# Nanobody mutations at the surface of a ribonuclease P protein

## The starting design

The starting design is a 121-residue nanobody modelled against the ribonuclease P protein component of a Deltaproteobacteria bacterium. All structures and effects on binding described here come from computation, not experiment.

Target: MGESKKKIPMDFPKERRIRLPGEFRRVMRGGTAFQAEDLLILARTNSKGMARLGISIRRKVCGAVCRNRLKRLIREAFRTEAGLRVLPLDVVVVVRRAGTHLGFREIRAALEAFRRNQEGKLCAG

Starting nanobody: QVQLVESGGGSVQAGGSLRLSCAASGYTDSILVMAWFRQAPGKGDERVAVILPRSGITNYADSVKGRFTISQDNAKNTVYLQMNSLKPEDTALYYCASIDRDNTNGYVDNWGQGTQVTVSS

A model of the two together, with the target as the first chain:
């Protein structure tokens, strides 16, 4: 009987995007960096009790259609990475290069690796 | 498959304390995140506290920060929720939940049946 099989996200239901330019800049300038091949992931602790996402893709990386596709993939990868979603971090994903091979799987793997790296640092501290 | 069983609920006066337990069994090495949720009468589910068992990292809802503490005993595959300074609004059915490492959708994989906490004035 009971409540099994509910479709409830593990994260706390609050705003999931970094909203203010100042908050975005705080992560960009002062965040801890994790490098993946085509991505740079920057993070800084927040007081929101959950992870929030920012995305930075400069126009020189690819055209508007490509940038919108990458934003959609990054948002979906972030939404589904439950371990990262529950950390109190503002996370900015910077796309350095938009090759045809940067898809959902690669982005999700980068976020998973980033989460494990952050867990190692927080556990050691 | 992972099974979760809660215990430790009961009735207590406001200002009191209770400690809930959530024992995990089955394929427990697959667990990425453990959490406590609660459902008060006539309200939706609220995520109260989370823990990543391998790293020990925790996080809390604003409504319980400073009063509730999630912890674990990995030898027993058990997660605890220490609830202090209880208020009548903490009255709810408390559930344990988990997400497995291979989860790709972000939704809870496993639920316990819950344990009732009642806080009277």
């Amino acid at each position: 009987m009971g409540e099994s099989k509910k479709k409830i996200p593990m994260d706390f239901p609050k705003e999931r995007r970094i909203r203010l330019p100042g908050e975005f800049r705080r992560v960009m300038r002062g965040g801890t960096a994790f490098q993946a091949e085509d991505l740079l992931i920057l993070a800084r602790t927040n007081s929101k009790g959950m992870a929030r996402l920012g995305i930075s893709i400069r126009r020189k990386v690819c055209g508007a259609v490509c940038r919108n596709r990458l934003k959609r993939l990054i948002r979906e990868a972030f939404r589904t990475e439950a371990g990262l979603r529950v950390l109190p971090l503002d996370v900015v994903v910077v796309v350095r290069r938009a090759g045809t091979h940067l898809g959902f799987r690669e982005i999700r793997a980068a976020l998973e690796a980033f989460r494990r790296n952050q867990e190692g640092k927080l556990c050691a501290g | 498959q992972v099974q979760l069983v809660e215990s430790g609920g009961g009735s207590v006066q406001a200002g009191g304390s209770l400690r809930l337990s959530c024992a995990a069994s089955g394929y427990t090495d697959s667990i990425l995140v453990m959490a406590w949720f609660r459902q008060a009468p006539g309200k939706g589910d609220e995520r109260v506290a989370v823990i990543l068992p391998r790293s020990g990292i925790t996080n809390y809802a604003d409504s319980v920060k400073g009063r509730f503490t999630i912890s674990q005993d990995n030898a027993k595959n058990t997660v605890y929720l220490q609830m202090n300074s209880l208020k009548p609004e903490d009255t709810a059915l408390y559930y344990c939940a988990s997400i497995d490492r291979d989860n790709t959708n972000g939704y809870v994989d496993n639920w316990g049946q819950g344990t009732q906490v009642t806080v009277s004035s």

With each chain numbered sequentially, a loop near the target's N terminus lies across the nanobody's framework and CDR3. Target Ile8 and Met10 form backbone hydrogen bonds with binder Val108 and Gly106, respectively, and binder Val33, Ala35, Phe37, Arg47 and Ile99 surround the methionine. CDR2 rests on target Val86, Leu87, Glu119 and Leu122. Each step mutates the current lead, the best design so far, which is initially this one.

## Step 1: Ser55→Thr and Val108→Phe

Grafting Ser55→Thr and Val108→Phe onto the starting design greatly loosens its predicted grip. Binder Ser55, in CDR2, lay against target Glu119, while Val108, in CDR3, bonded to the backbone of target Ile8. The variant cannot be placed reliably. Either added bulk could be responsible, and neither mutation is kept.

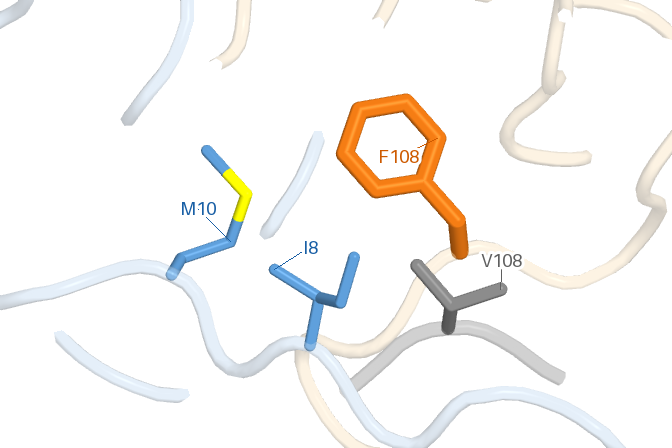
Val108→Phe beside target Ile8 and Met10, with the old side chain gray, the new one orange and target residues blue. Here and below, any dashes link polar atoms that lie close in one sampled model; the text goes by what most predictions agree on, which may be fewer bonds.

## Step 2: Leu32→Asn and Gly106→Val

Leu32→Asn with Gly106→Val probably impairs computed binding severely. Leu32, in CDR1, touched target Gly83 and Arg115, and Gly106 bonded to the backbone of target Met10. No dependable binding geometry emerges. Asparagine removes a hydrophobic surface and valine restricts a flexible backbone, so either could explain the loss. The lead stands.

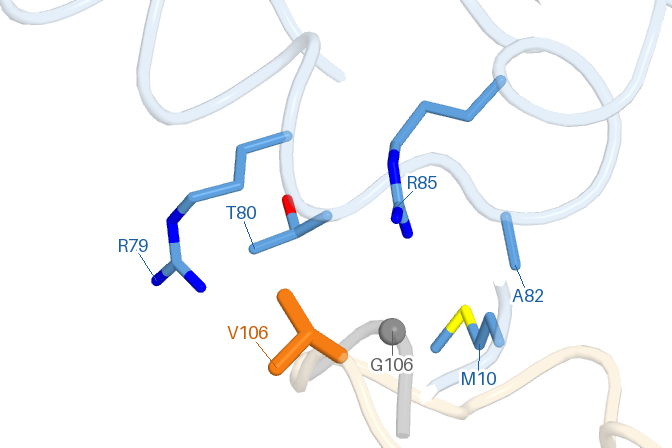
Gly106→Val with target Met10, Arg79, Thr80, Ala82 and Arg85.

## Step 3: Ile57→Thr and Ile99→Leu

Ile57→Thr and Ile99→Leu render the binder less potent in the prediction. Leu99, in CDR3, preserves isoleucine's contacts with target Met10 and Ala82. In CDR2, however, Thr57 exchanges target Leu87, Glu119 and Leu122 for Pro88. A smaller, polar residue plausibly covers this leucine-rich patch poorly, although the mutations are not separated. Both are dropped.

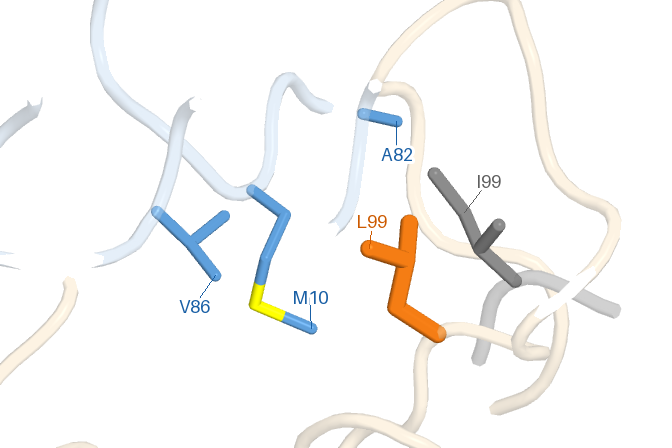
Ile99→Leu near target Met10, Ala82 and Val86.

## Step 4: Tyr107→Leu

The Tyr107→Leu variant is predicted to bind about as tightly as the current lead. Both CDR3 side chains lie along target Lys7, Ile8 and Pro9, suggesting that a sizeable nonpolar surface suffices here without a ring or hydroxyl. Tyrosine is retained.

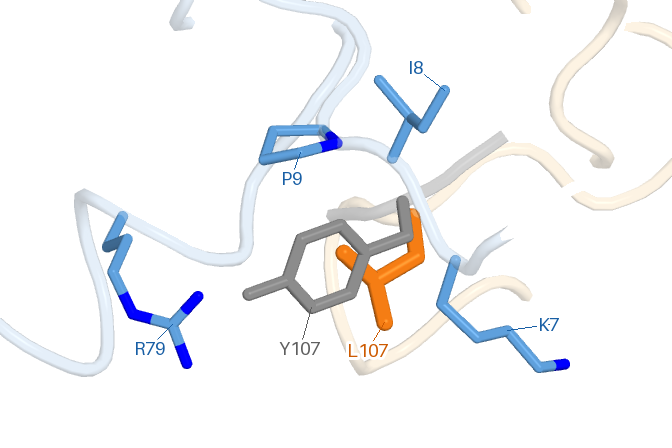
Tyr107→Leu alongside target Lys7, Ile8, Pro9 and Arg79.

## Step 5: Asn105→Thr

Grafting Asn105→Thr onto the current lead improves its predicted grip. This CDR3 position only grazes target Arg79 and Thr80, and threonine adds a similarly faint contact with target Arg108. Elsewhere, binder Leu52 reaches target Gly83 and binder Val108 reaches target Met10, while binder Trp111 loses its packing against target Lys6. The benefit may be indirect, with the branched threonine settling the loop. This variant becomes the lead.

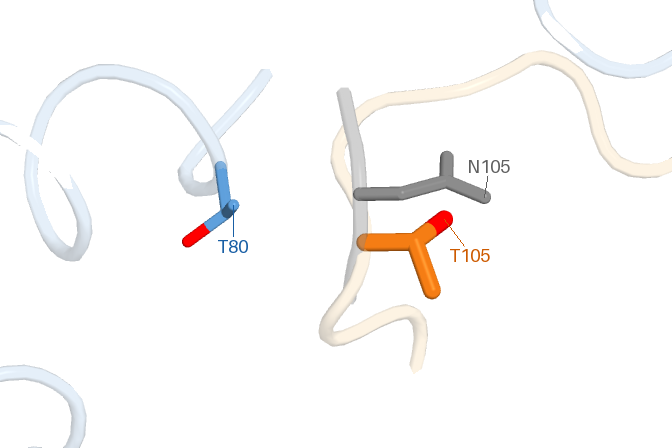
Asn105→Thr next to target Thr80.

## Step 6: Val33→Leu and Val108→Ala

Val33→Leu with Val108→Ala probably improves modelled binding. Leu33, in CDR1, meets target Met10 and Ala82 as valine did. Ala108 gives up packing on that methionine but preserves the backbone bond to target Ile8. Binder Tyr95 and Thr104 gain contacts with target Ile8 and Phe104, respectively, and binder Arg101 no longer sits near the like charge of target Arg115. Redistributing bulk around the methionine may seat the binder better, and both mutations are carried forward.

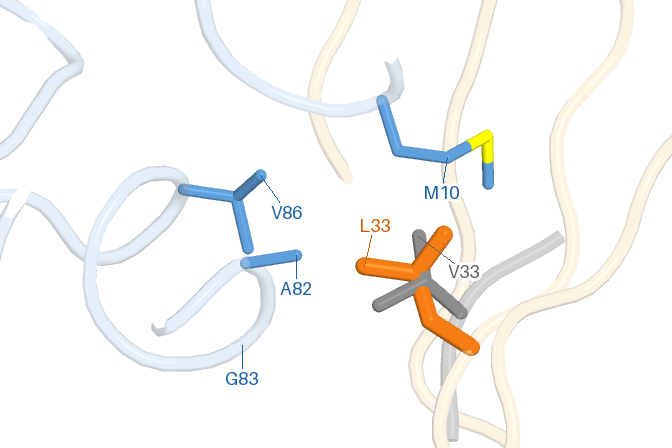
Val33→Leu with target Met10, Ala82, Gly83 and Val86.

## Step 7: Ala97→Trp

Ala97→Trp renders the binder far less potent, by prediction. The alanine, at the base of CDR3, only brushed target Met10, and the tryptophan variant finds no convincing placement. A light contact need not imply spare room: the indole probably crowds the space used by the target's loop. Alanine stays.

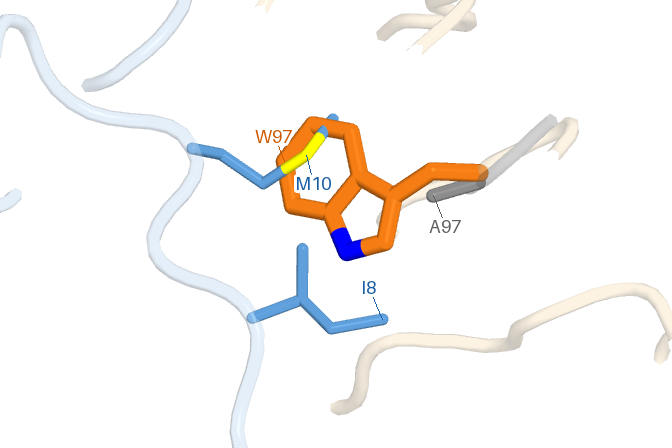
Ala97→Trp near target Ile8 and Met10, with the variant laid onto the earlier design's pose.

## Step 8: Asn59→Gly and Gly106→Tyr

The variant carrying Asn59→Gly and Gly106→Tyr is expected to bind much less tightly than the current lead. Glycine forfeits the hydrogen bonds from CDR2 Asn59 to the backbone of target Gly49 and Val86. Tyr106 keeps its backbone bond to target Met10 and adds contacts with target Asp11, Arg79 and Arg85, including a hydrogen bond to the last. However, the binder shifts, and its Leu33 and Ala35 leave the methionine. The new contacts apparently cannot offset these losses, and the pair is discarded.

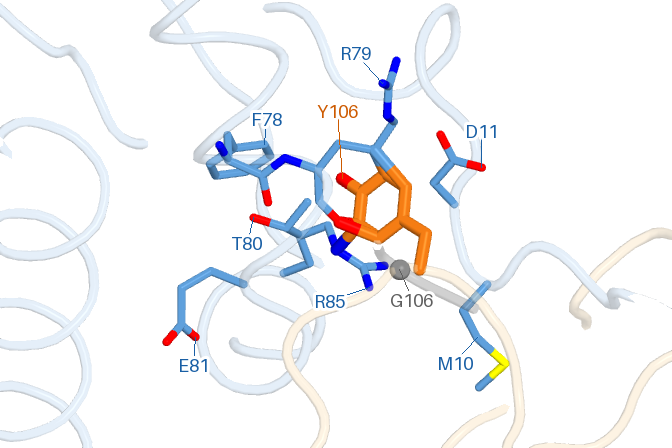
Gly106→Tyr among target Met10, Asp11, Arg79 and Arg85.

## Step 9: Asn103→Tyr

Grafting Asn103→Tyr onto the current lead sharply loosens its computed grip. This CDR3 residue retains its backbone hydrogen bond to target Arg108, and the ring newly touches target Thr80 and Ala82. Meanwhile, binder Ala35 loses target Met10 and binder Thr104 loses target Phe104. Accommodating the ring may displace more useful contacts, so asparagine remains.

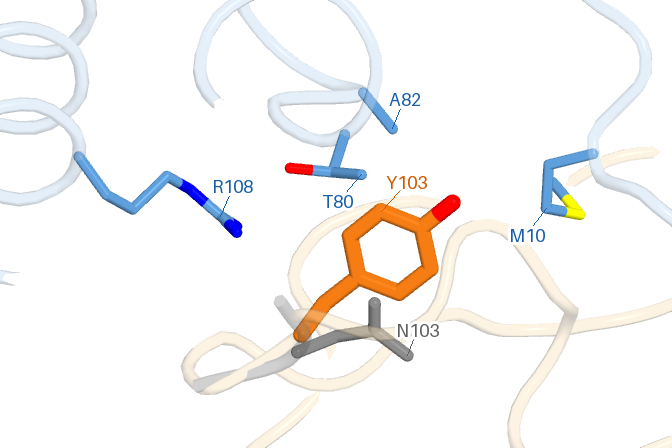
Asn103→Tyr with target Met10, Thr80, Ala82 and Arg108.

## Step 10: Ser55→Thr

Ser55→Thr alone probably impairs predicted binding severely. In the current lead, Ser55 hydrogen-bonds to target Glu119. Threonine touches Glu119 and target Cys123 but loses that bond, and binder Ile57 also leaves the glutamate. The extra methyl group seems to prevent a favorable hydroxyl position, which may also have contributed in step 1. Serine is kept.

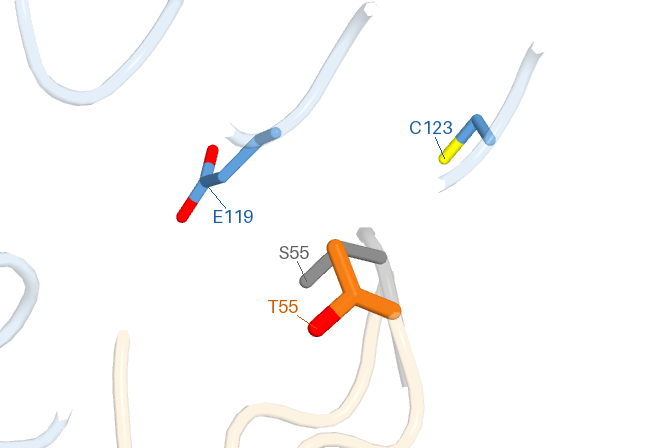
Ser55→Thr beside target Glu119 and Cys123.

## Step 11: Tyr107→Lys and Ala108→Asp

Tyr107→Lys and Ala108→Asp render the binder much less potent in the model, with no reliable bound arrangement. These CDR3 positions previously lay along target Lys7 to Pro9 and bonded to the Ile8 backbone. Lysine would approach a like charge, and aspartate would face hydrophobic target Ile8 and Met10. Either could be costly, and neither is adopted.

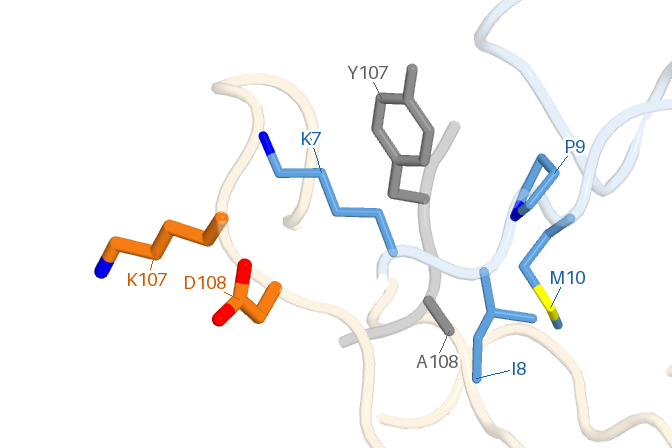
Tyr107→Lys and Ala108→Asp near target Lys7, Ile8, Pro9 and Met10, with the variant laid onto the earlier design's pose.

## Step 12: Leu33→Ile and Asn103→Arg

The variant with Leu33→Ile and Asn103→Arg is predicted to bind far less tightly than the current lead. Ile33 still contacts target Met10 and Ala82. Arg103 keeps the backbone bond to target Arg108 but brings positive charge near target Lys7. The binder also loses its hydrogen bond to target Glu119 and its contact with target Phe104. Repulsion or bulk at binder position 103 is a plausible cause, though isoleucine may contribute. The lead is unchanged.

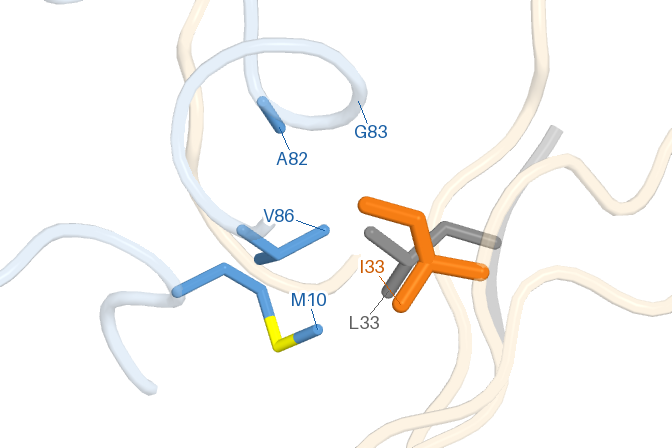
Leu33→Ile near target Met10, Ala82, Gly83 and Val86.

## Step 13: Leu33→Val and Ser98→Glu

Grafting Leu33→Val and Ser98→Glu onto the current lead loosens its predicted grip. The restored valine keeps target Met10 but trades target Ala82 for Val86. Glu98, in CDR3, skims the methionine as serine did and gains no salt bridge. Binder Gly106 loses its backbone bond to Met10, and binder Thr104 leaves target Phe104. These losses may explain the decline, but cannot be assigned to either mutation. Both are set aside.

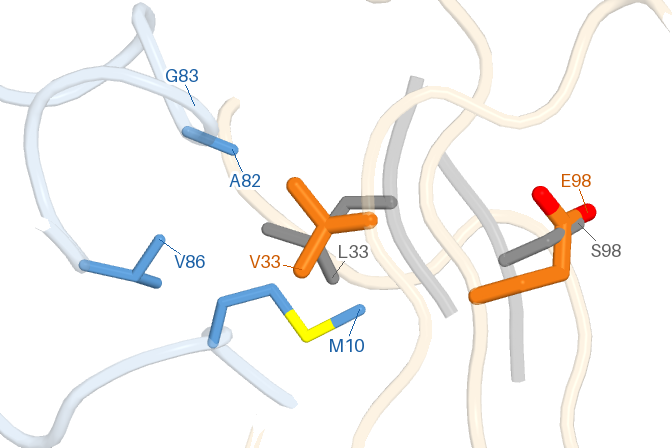
Leu33→Val and Ser98→Glu with target Met10, Ala82, Gly83 and Val86.

## Step 14: Arg54→Ser and Ile99→Gly

Arg54→Ser with Ile99→Gly probably improves computed binding. Arg54, in CDR2, had no persistent target contact, and serine only grazes target Glu119. Gly99 largely gives up isoleucine's packing on target Met10. Binder Leu33, Ala35 and Phe37 also lose the methionine, whereas binder Asn103 gains it and binder Leu32 regains target Gly83. The contacts do not readily explain the gain; greater CDR3 flexibility or less positive charge facing a basic target might. Both mutations enter the lead.

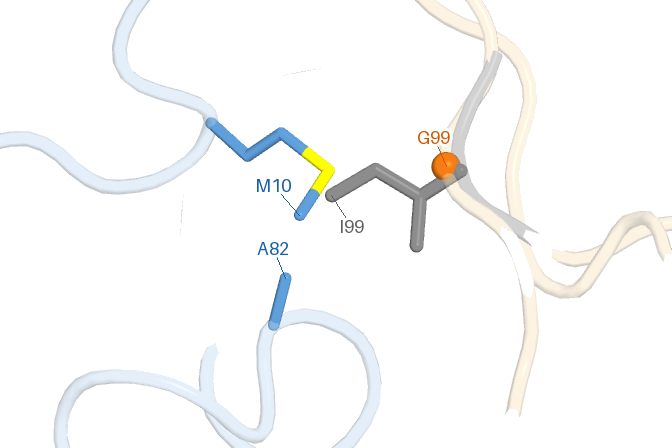
Ile99→Gly beside target Met10 and Ala82.

## Step 15: Ser54→Arg and Thr105→Tyr

Ser54→Arg and Thr105→Tyr render the binder far less potent, as modelled. Arginine again finds no lasting partner. Thr105 had by now acquired a backbone hydrogen bond to target Arg79, which tyrosine loses while only brushing target Thr80 and Arg108. Binder Leu33 and Phe37 regain target Met10, but binder Asn103 loses it and binder Thr104 leaves target Phe104. The ring may distort CDR3, although the arginine's share is unresolved. Neither is retained.

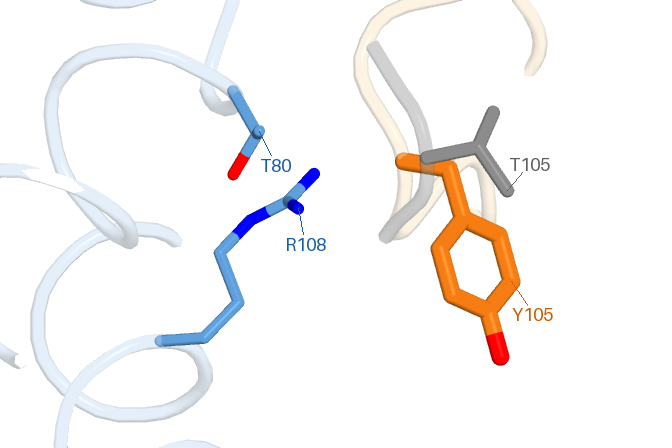
Thr105→Tyr near target Thr80 and Arg108.

## Step 16: Thr104→Asp

The Thr104→Asp variant is expected to bind much less tightly than the current lead and adopts no trustworthy pose. Binder Thr104, in CDR3, rested on target Phe104. Despite nearby target arginines, a carboxylate probably makes a poor substitute for threonine's partly nonpolar surface against that ring. Threonine stays.

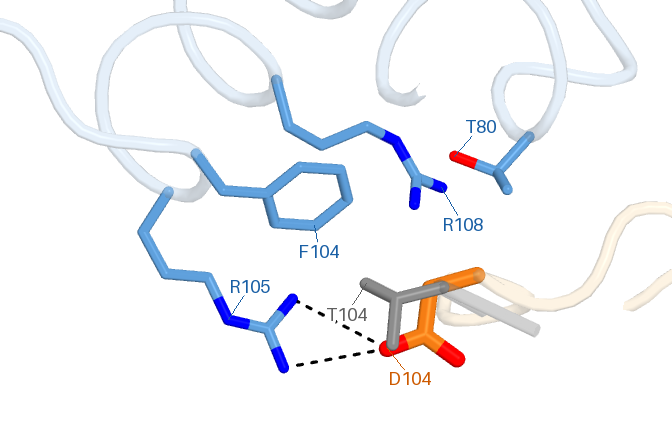
Thr104→Asp with target Thr80, Phe104, Arg105 and Arg108.

## The resulting design

The best design comes from step 14 and carries Val33→Leu, Arg54→Ser, Ile99→Gly, Asn105→Thr and Val108→Ala. Its predicted binding is far better than that of the starting design, although the modelled interface is only moderately certain.

Final nanobody: QVQLVESGGGSVQAGGSLRLSCAASGYTDSILLMAWFRQAPGKGDERVAVILPSSGITNYADSVKGRFTISQDNAKNTVYLQMNSLKPEDTALYYCASGDRDNTTGYADNWGQGTQVTVSS

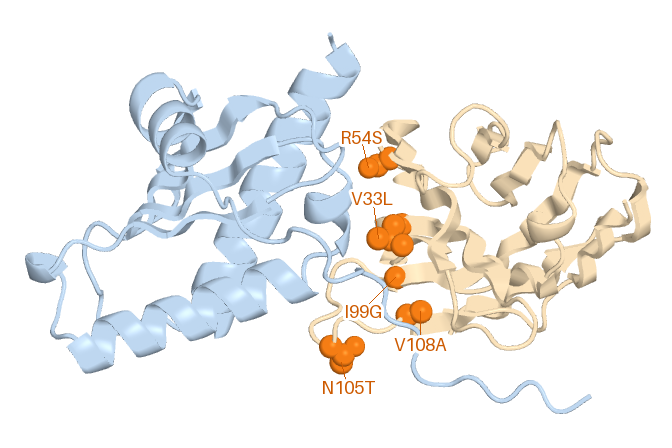
The final complex, with the target pale blue, the binder pale orange and the side chains that differ from the start as orange spheres.

## What the target wants from a binder

The predictions favor a binder that follows the target's Lys6–Phe12 loop closely. Binder Gly106 and Ala108 supply backbone bonds to target Met10 and Ile8, while framework Phe37, Arg47, Tyr95 and Trp111 line the loop. Binder position 107 accepts tyrosine or leucine, and position 97 favors alanine over tryptophan.

Against the target's helices, the favored CDR3 has compact, uncharged Asn103, Thr104 and Thr105, providing backbone bonds to target Arg108 and Arg79 and packing on target Phe104. Binder Leu32 and Leu33 cover target Gly83 and Ala82. In CDR2, hydrophobic Val50, Leu52 and Ile57 cover target Val86, Leu87 and Leu122, while Ser55 bonds to target Glu119 and Asn59 to the target backbone. Binder Ser54 and Gly99 are supported only as a pair.

The clearest substitutions to avoid in the binder are Ser55→Thr, Ala97→Trp, Asn103→Tyr and Thr104→Asp. Paired mutations also caution against bulk at 105, 106 and 108 and new charges along CDR3. On this surface, the predictions favor preserving close backbone contacts over adding larger side chains.